User: I am looking at a nanobody designed against the probable flagellum biosynthesis repressor protein FlbT 2 from Bradyrhizobium diazoefficiens.

Target: MKISLRAGERIYINGAVLRVDRKVSVELVNDVMFLLEGQIMQASDATTAMRQLYFIVQLMLMNPTDVRDASALYGQHHAALVAVCESREMLDGLVAIDELVGATRYFEALKRIRALFPVEQAILAGVATDIPFEAA

Starting design: QLQLVESGGGLVQAGGSLRLSCTASGRTFAMGWFRQGPGKEREFVALIFIVNGSTYYADSVKGRFTISRDNAKNTLYLQMNSLKSEDTAVYYCAAVTEDPNTNRVNFYWGKGTRVTVSS

Backbone model:
Amino acid sequence: MKISLRAGERIYINGAVLRVDRKVSVELVNDVMFLLEGQIMQASDATTAMRQLYFIVQLMLMNPTDVRDASALYGQHHAALVAVCESREMLDGLVAIDELVGATRYFEALKRIRALFPVEQAILAGVATDIPFEAA
Amino acid sequence: QLQLVESGGGLVQAGGSLRLSCTASGRTFAMGWFRQGPGKEREFVALIFIVNGSTYYADSVKGRFTISRDNAKNTLYLQMNSLKSEDTAVYYCAAVTEDPNTNRVNFYWGKGTRVTVSS
Repeated sequence: MKISLRAGERIYINGAVLRVDRKVSVELVNDVMFLLEGQIMQASDATTAMRQLYFIVQLMLMNPTDVRDASALYGQHHAALVAVCESREMLDGLVAIDELVGATRYFEALKRIRALFPVEQAILAGVATDIPFEAA
Repeated sequence: QLQLVESGGGLVQAGGSLRLSCTASGRTFAMGWFRQGPGKEREFVALIFIVNGSTYYADSVKGRFTISRDNAKNTLYLQMNSLKSEDTAVYYCAAVTEDPNTNRVNFYWGKGTRVTVSS
């Protein structure tokens, strides 16, 4: 698989965070877990409940030695989302995410969470009932 | 480097109240409290997300404990009311941090503060 990185762009690969000083093309010749800069969520962007779930799972992916402790944060946040969620699409997604996290498939969990951002956005825009956790 | 400094633990009579505090140095995503009773594993108590103030509680403390934060002082509080003997534990402040230069995310623990609830 080939990856293009822009000048100054960061990539997480297998415990390292790299930054390129110019546009480069990198070929991954074998399967490896990575996060592109656009897939790395910053704390300032974790402004919604689903984005916060993304950030917690990102912590688990980046810090395998912290997974046991981070699992408590994940479990509480996920359960709270399930308890107040009334969207069938959101509930089905949350179940799938929990299965992936339990199987330590964190990258796939991140993809599933990100796919739910438009669903959450529609709920926040007043199309649906209560949203679990939102503050200014 | 992150430093977590806890205070406010002590001996209190059942039905009483205590307020724990924790001061963090550095940028945090979430802060919370865990506790470890004698012979038990460390368990979740409460959590607050820094960016939006959302809070979460363990069922065993919901309605009795309140987590809050002073963002200007980067200080976390846990108000513990209606204390019970089963609340006796070492209470640990915890923080999830983000390095602004690398976006590495880490989990940190304080040293803990002891809370003893007498009957």

How does this design sit on the target?

Model: Every structure and binding effect here is a computational prediction, not a measurement. Numbering is sequential along each chain and follows no antibody scheme.

The nanobody lies across a largely helical surface. Its F29 rests on target A43, A46, Q52 and F55, its F49 on target Q52, I56 and H77, and its F107 on target L59, D66, D69 and A70. Binder residues 101 to 105 reach target R10, V17 and N63, while binder R42 forms a salt bridge with target D69.

User: Is I50L/N106R a gain-of-affinity mutant?

Model: Yes, predicted affinity improves greatly, and this becomes the working design. Binder position 50 has no steady target contact either way, and R106, like the asparagine, only grazes target L59, N63 and D66. A positive charge may suit the acidic D66, and binder F29, F34 and F44 gain packing, but the contacts do not clearly explain so large a gain or say which substitution causes it.

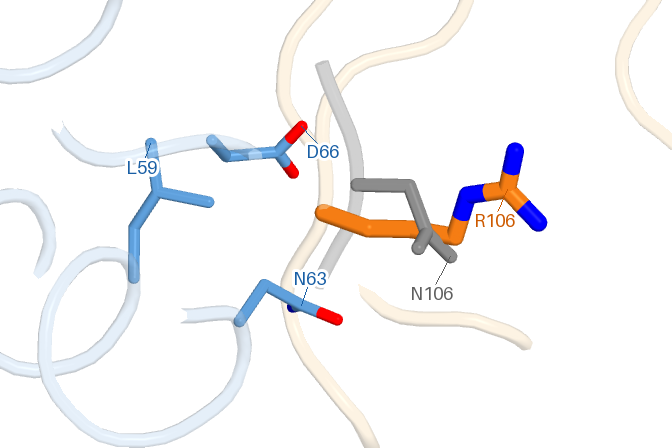
N106R near target L59, N63 and D66, with the old side chain gray, the new one orange and target residues blue. Each close-up shows one of several predicted models, with close polar atoms joined by dashes; the description keeps to bonds found in a majority of the models.

User: Does F49T raise, lower or preserve binding?

Model: It lowers predicted binding, so F49 stays. The ring lies against target Q52, I56 and H77, whereas threonine makes no lasting contact, probably because it is too short. Binder F107 also loses its packing on target L73.

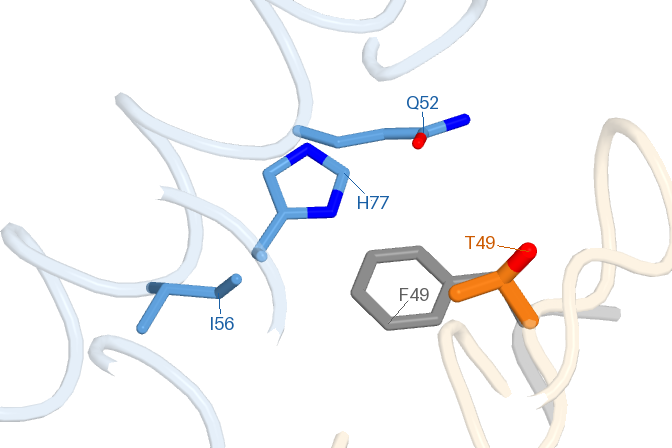
F49T beside target Q52, I56 and H77.

User: How would you characterise the impact of R27V/R106L on the bound state?

Model: The modelled bound state is destabilised, and the pair is dropped. Binder position 27 has no steady contact in either form. L106 settles against target N63, but the salt bridge from binder E41 to target R68 disappears, along with some packing by binder F34 and F44. Either lost arginine could be responsible.

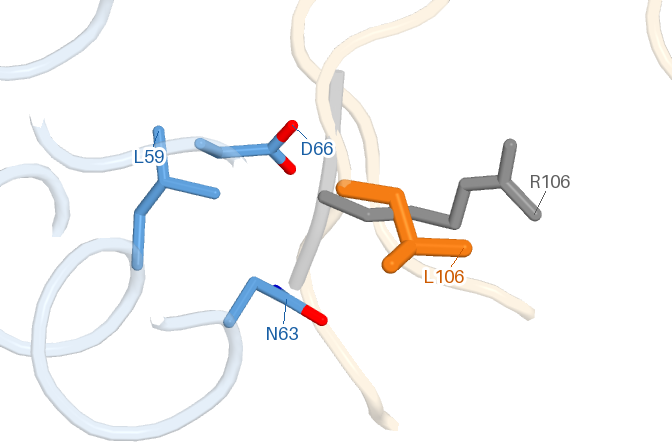
R106L with target L59, N63 and D66.

User: Does N103G/R104I/V105D gain affinity?

Model: Yes, computed affinity rises sharply, and all three join the working design. The binder's G103 backbone hydrogen-bonds to target R10, which the asparagine only brushed. I104 gives up arginine's packing on target Y12 and hydrogen bonds to target M62 and N63, lying instead on the hydrophobic V17 and M62. Binder D105 packs less widely than valine but keeps target F55 and the backbone bond to N63. A better-seated loop is a plausible reason, though no single substitution can be credited.

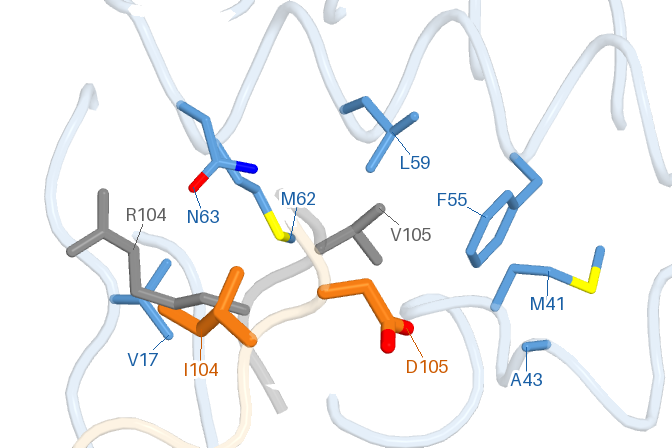
V105D and R104I among target V17, F55, L59, M62 and N63.

User: Indicate whether V51T/R106S raises, lowers or preserves binding.

Model: It roughly preserves predicted binding, and the working design is unchanged. Binder T51 trades packing on target S44 and T47 for hydrogen bonds to target Q52 and the A46 backbone. Binder S106 hydrogen-bonds to target N63 and D66, which arginine only skimmed. Losses elsewhere, including the bond from binder N52 to target T47, may offset these additions.

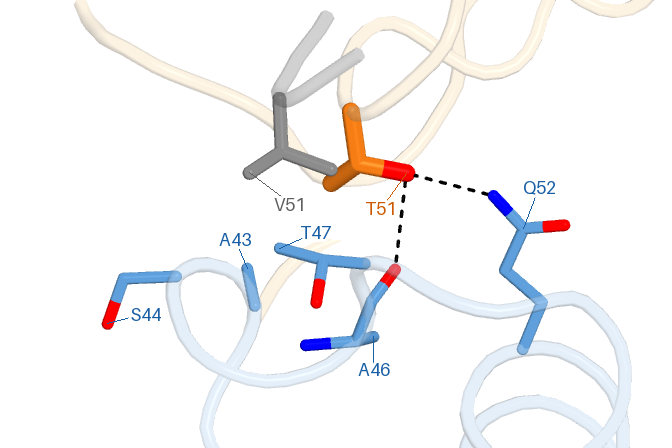
V51T near target S44, A46, T47 and Q52.

User: What does L47V/Y56Q/I104L do to the bound state?

Model: It is predicted to destabilise it, so none is kept. Binder V47 still meets target L73, and L104 adds target Y12 to V17 and M62. Binder Y56, however, hydrogen-bonds to target Q52 and covers H77 and A80, while glutamine hardly engages that surface. Losing the ring is a likely cause, though it is not isolated.

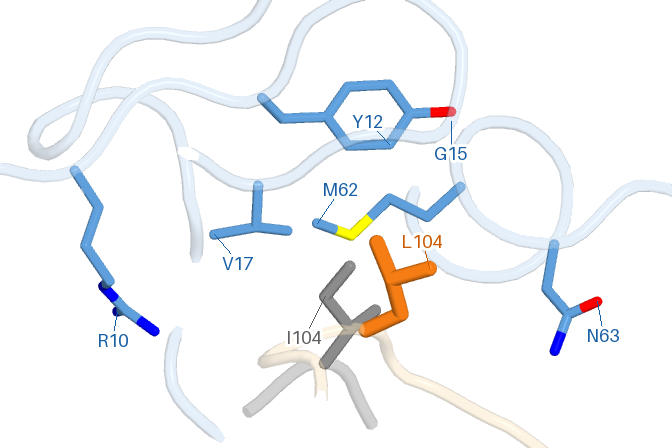
I104L with target Y12, V17 and M62.

User: Is F49K/T102D a gain in affinity?

Model: No, expected affinity falls steeply, and the mutant is set aside. In the working design, F49 packs against target Q52 and I56, and the T102 backbone bonds to target R19. The mutant cannot be placed reliably, so its contacts are unknown. Burying a charge beside target I56 could be costly, but the aspartate may contribute too.

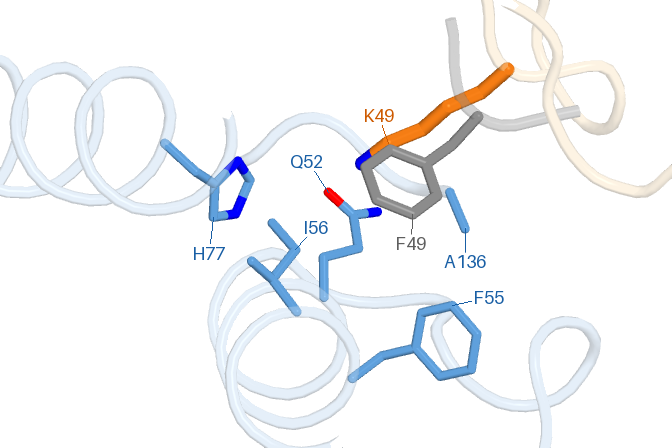
F49K near target Q52, F55, I56 and H77.

User: Does L47W/F49L strengthen, weaken or preserve binding?

Model: Computed binding is about the same, so the working design stands. Binder W47 rests on target L73, as leucine does. Binder L49 keeps target Q52 and exchanges I56 for L73, suggesting that a ring at 49 is dispensable, at least alongside tryptophan.

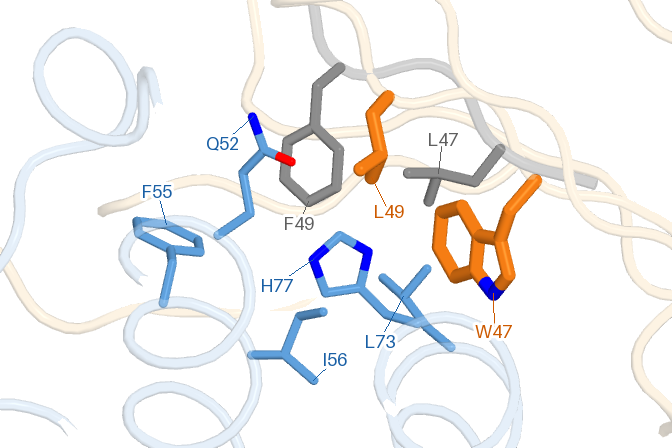
F49L and L47W beside target Q52, I56 and L73.

User: How does F49Q affect the bound state?

Model: The modelled bound state is about as stable as before, and F49 is retained. Glutamine leaves target Q52 and I56 to pack on target L73 and hydrogen-bond to H77. Unlike threonine, it seems long enough to find replacement partners.

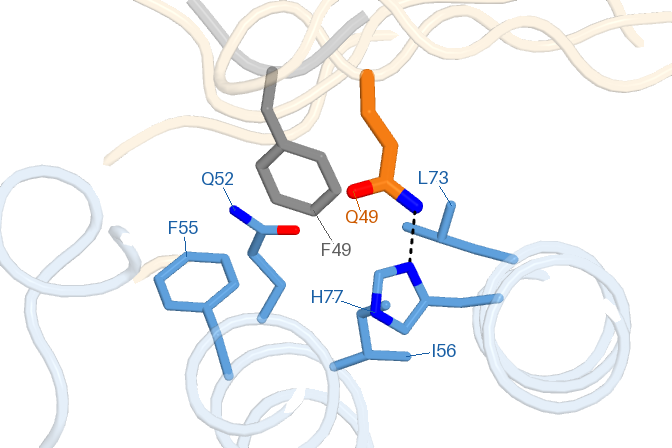
F49Q with target Q52, I56, L73 and H77.

User: Does R106S/F107L improve affinity?

Model: No, it greatly reduces predicted affinity and is not adopted. Binder F107 lies on target D66, D69 and A70, with a backbone bond to D66, whereas leucine scarcely reaches D66. Binder position 106 makes only glancing contacts either way. Since R106S is tolerated alongside V51T, suspicion falls mainly on the missing ring.

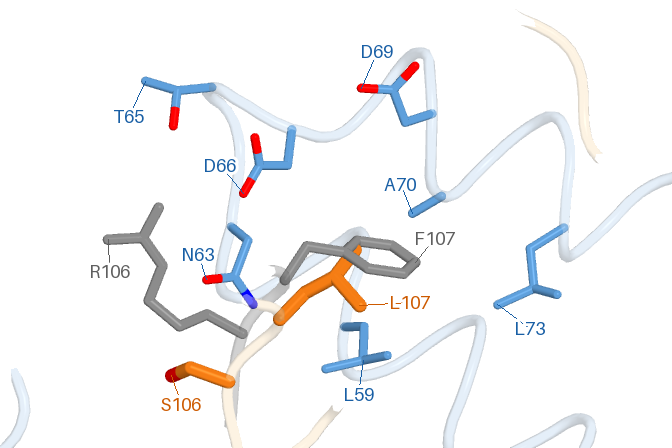
F107L and R106S among target L59, N63, D66, D69 and A70.

User: Is binding raised, lowered or preserved by F107Y?

Model: It is predicted to be roughly preserved, and F107 stays. Tyrosine keeps phenylalanine's contacts with target D66, D69 and A70, adding packing on target L59 and a hydrogen bond to the D69 backbone. The additions bring no clear benefit, which suggests that the shared ring does the work.

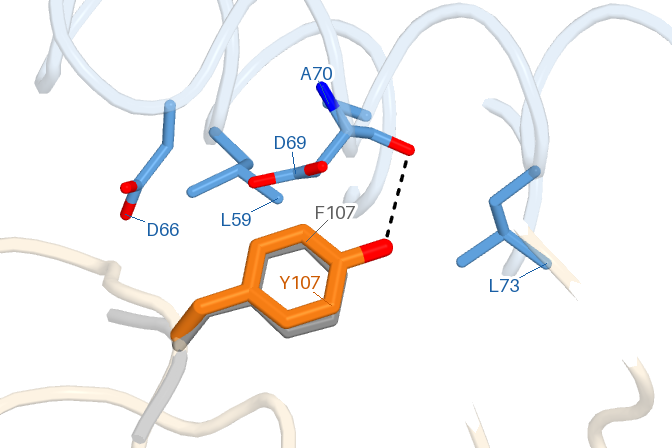
F107Y beside target L59, D66, D69 and A70.

User: How would you describe the bound state with F49N/F107N?

Model: It is strongly destabilised in the prediction, so both phenylalanines remain. Small polar amides replace the rings that cover target Q52 and I56 and target D66, D69 and A70. No dependable arrangement of the complex emerges, so lost packing at both patches is only an inference.

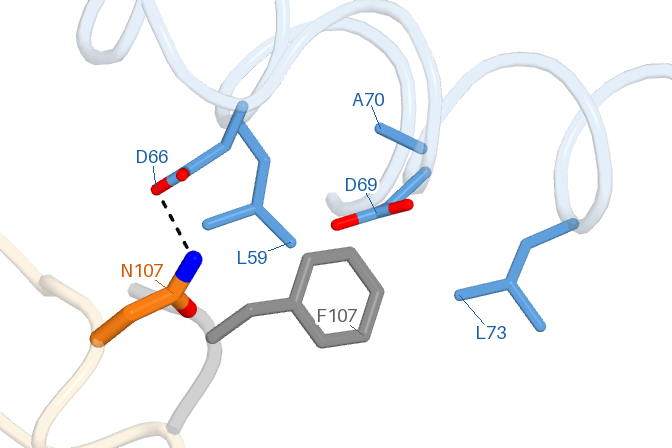
F107N near target L59, D66, D69 and A70.

User: Is F29D a gain-of-affinity substitution?

Model: Yes, predicted affinity improves slightly, and D29 enters the working design. By this stage binder F29 packs only on target A43, and aspartate does the same. Binder F49 gains target F55 and binder A58 gains target Q76, while binder Y56 loses target A80. The small benefit may come from this resettling.

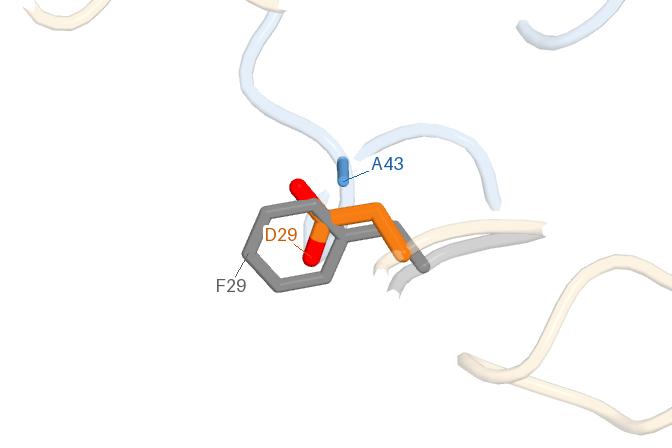
F29D next to target A43.

User: Indicate whether D29I/N101D/D105S raises, lowers or preserves binding.

Model: It lowers computed binding by a wide margin, and nothing carries forward. Binder I29 adds target F55 to A43, and position 101 loses its faint contact with target R19. Binder S105 lacks both aspartate's packing on target F55 and its backbone bond to target N63. Valine also makes those contacts, so their loss is a reasonable suspect, although the other substitutions cannot be cleared.

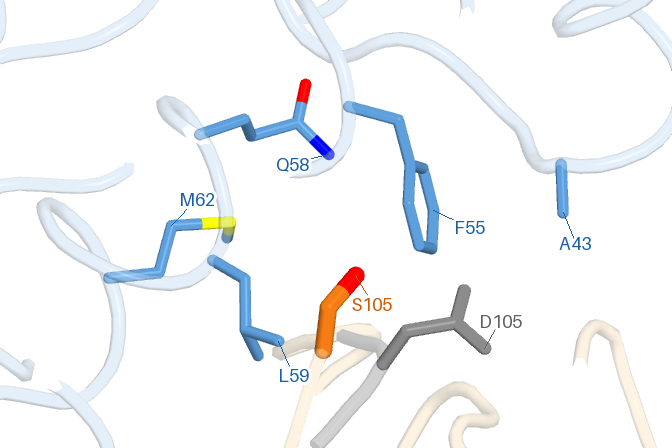
D105S with target F55, Q58, L59 and M62.

User: What is the impact of N52H/S54T/I104D on the bound state?

Model: The predicted bound state is severely destabilised, and the working design is kept. There, binder N52 hydrogen-bonds to target T47 and Q52, S54 just brushes target Q52, and I104 covers target V17 and M62. The mutant's placement is too uncertain to read. A charge on that hydrophobic patch, or disruption of the asparagine's bonds, could account for the drop.

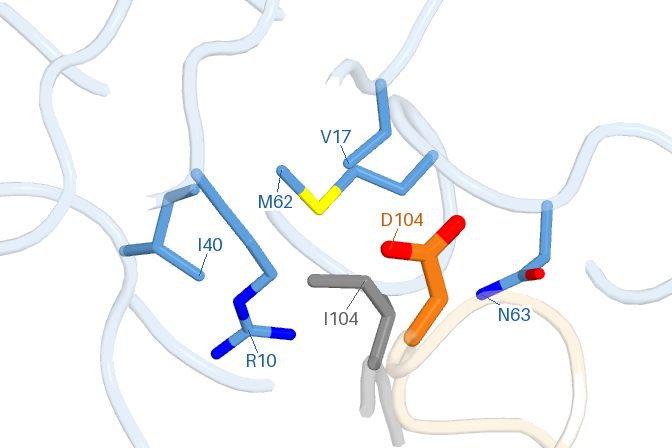
I104D near target R10, V17, M62 and N63.

User: Which design comes out best, and what does this target want from a binder?

Model: The best carries F29D/I50L/N103G/R104I/V105D/N106R. It is predicted to bind far better than the start, with a confidently modelled interface.

Final design: QLQLVESGGGLVQAGGSLRLSCTASGRTDAMGWFRQGPGKEREFVALIFLVNGSTYYADSVKGRFTISRDNAKNTLYLQMNSLKSEDTAVYYCAAVTEDPNTGIDRFYWGKGTRVTVSS

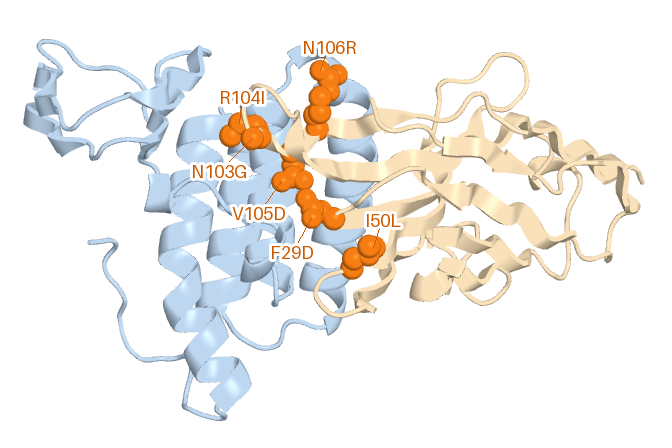
The whole final complex, with the target pale blue, the binder pale orange and side chains that differ from the start as orange spheres.

The predictions favor an aromatic ring, phenylalanine or tyrosine, at binder 107 over target L59, D66, D69 and A70. At binder 49 they favor a side chain that reaches the helices, with phenylalanine, glutamine and, alongside W47, leucine all serving. Binder Y56 against target Q52 and H77, and binder N52 bonded to target T47 and Q52, also appear worth keeping.

In the binder's long loop, they favor G103, I104 and D105 as a set, with backbone bonds to target R10 and N63 flanking a hydrophobic side chain on target V17 and M62. Binder R42 and R106 form salt bridges with target D69 and D66 in the final model, though serine at 106 can be tolerated. Binder 29 needs no ring in this setting.

They disfavor threonine at binder 49. On the less certain evidence of combined substitutions, they also argue against lysine or asparagine there, aspartate at 104, serine at 105, and removing the ring at 56 or 107.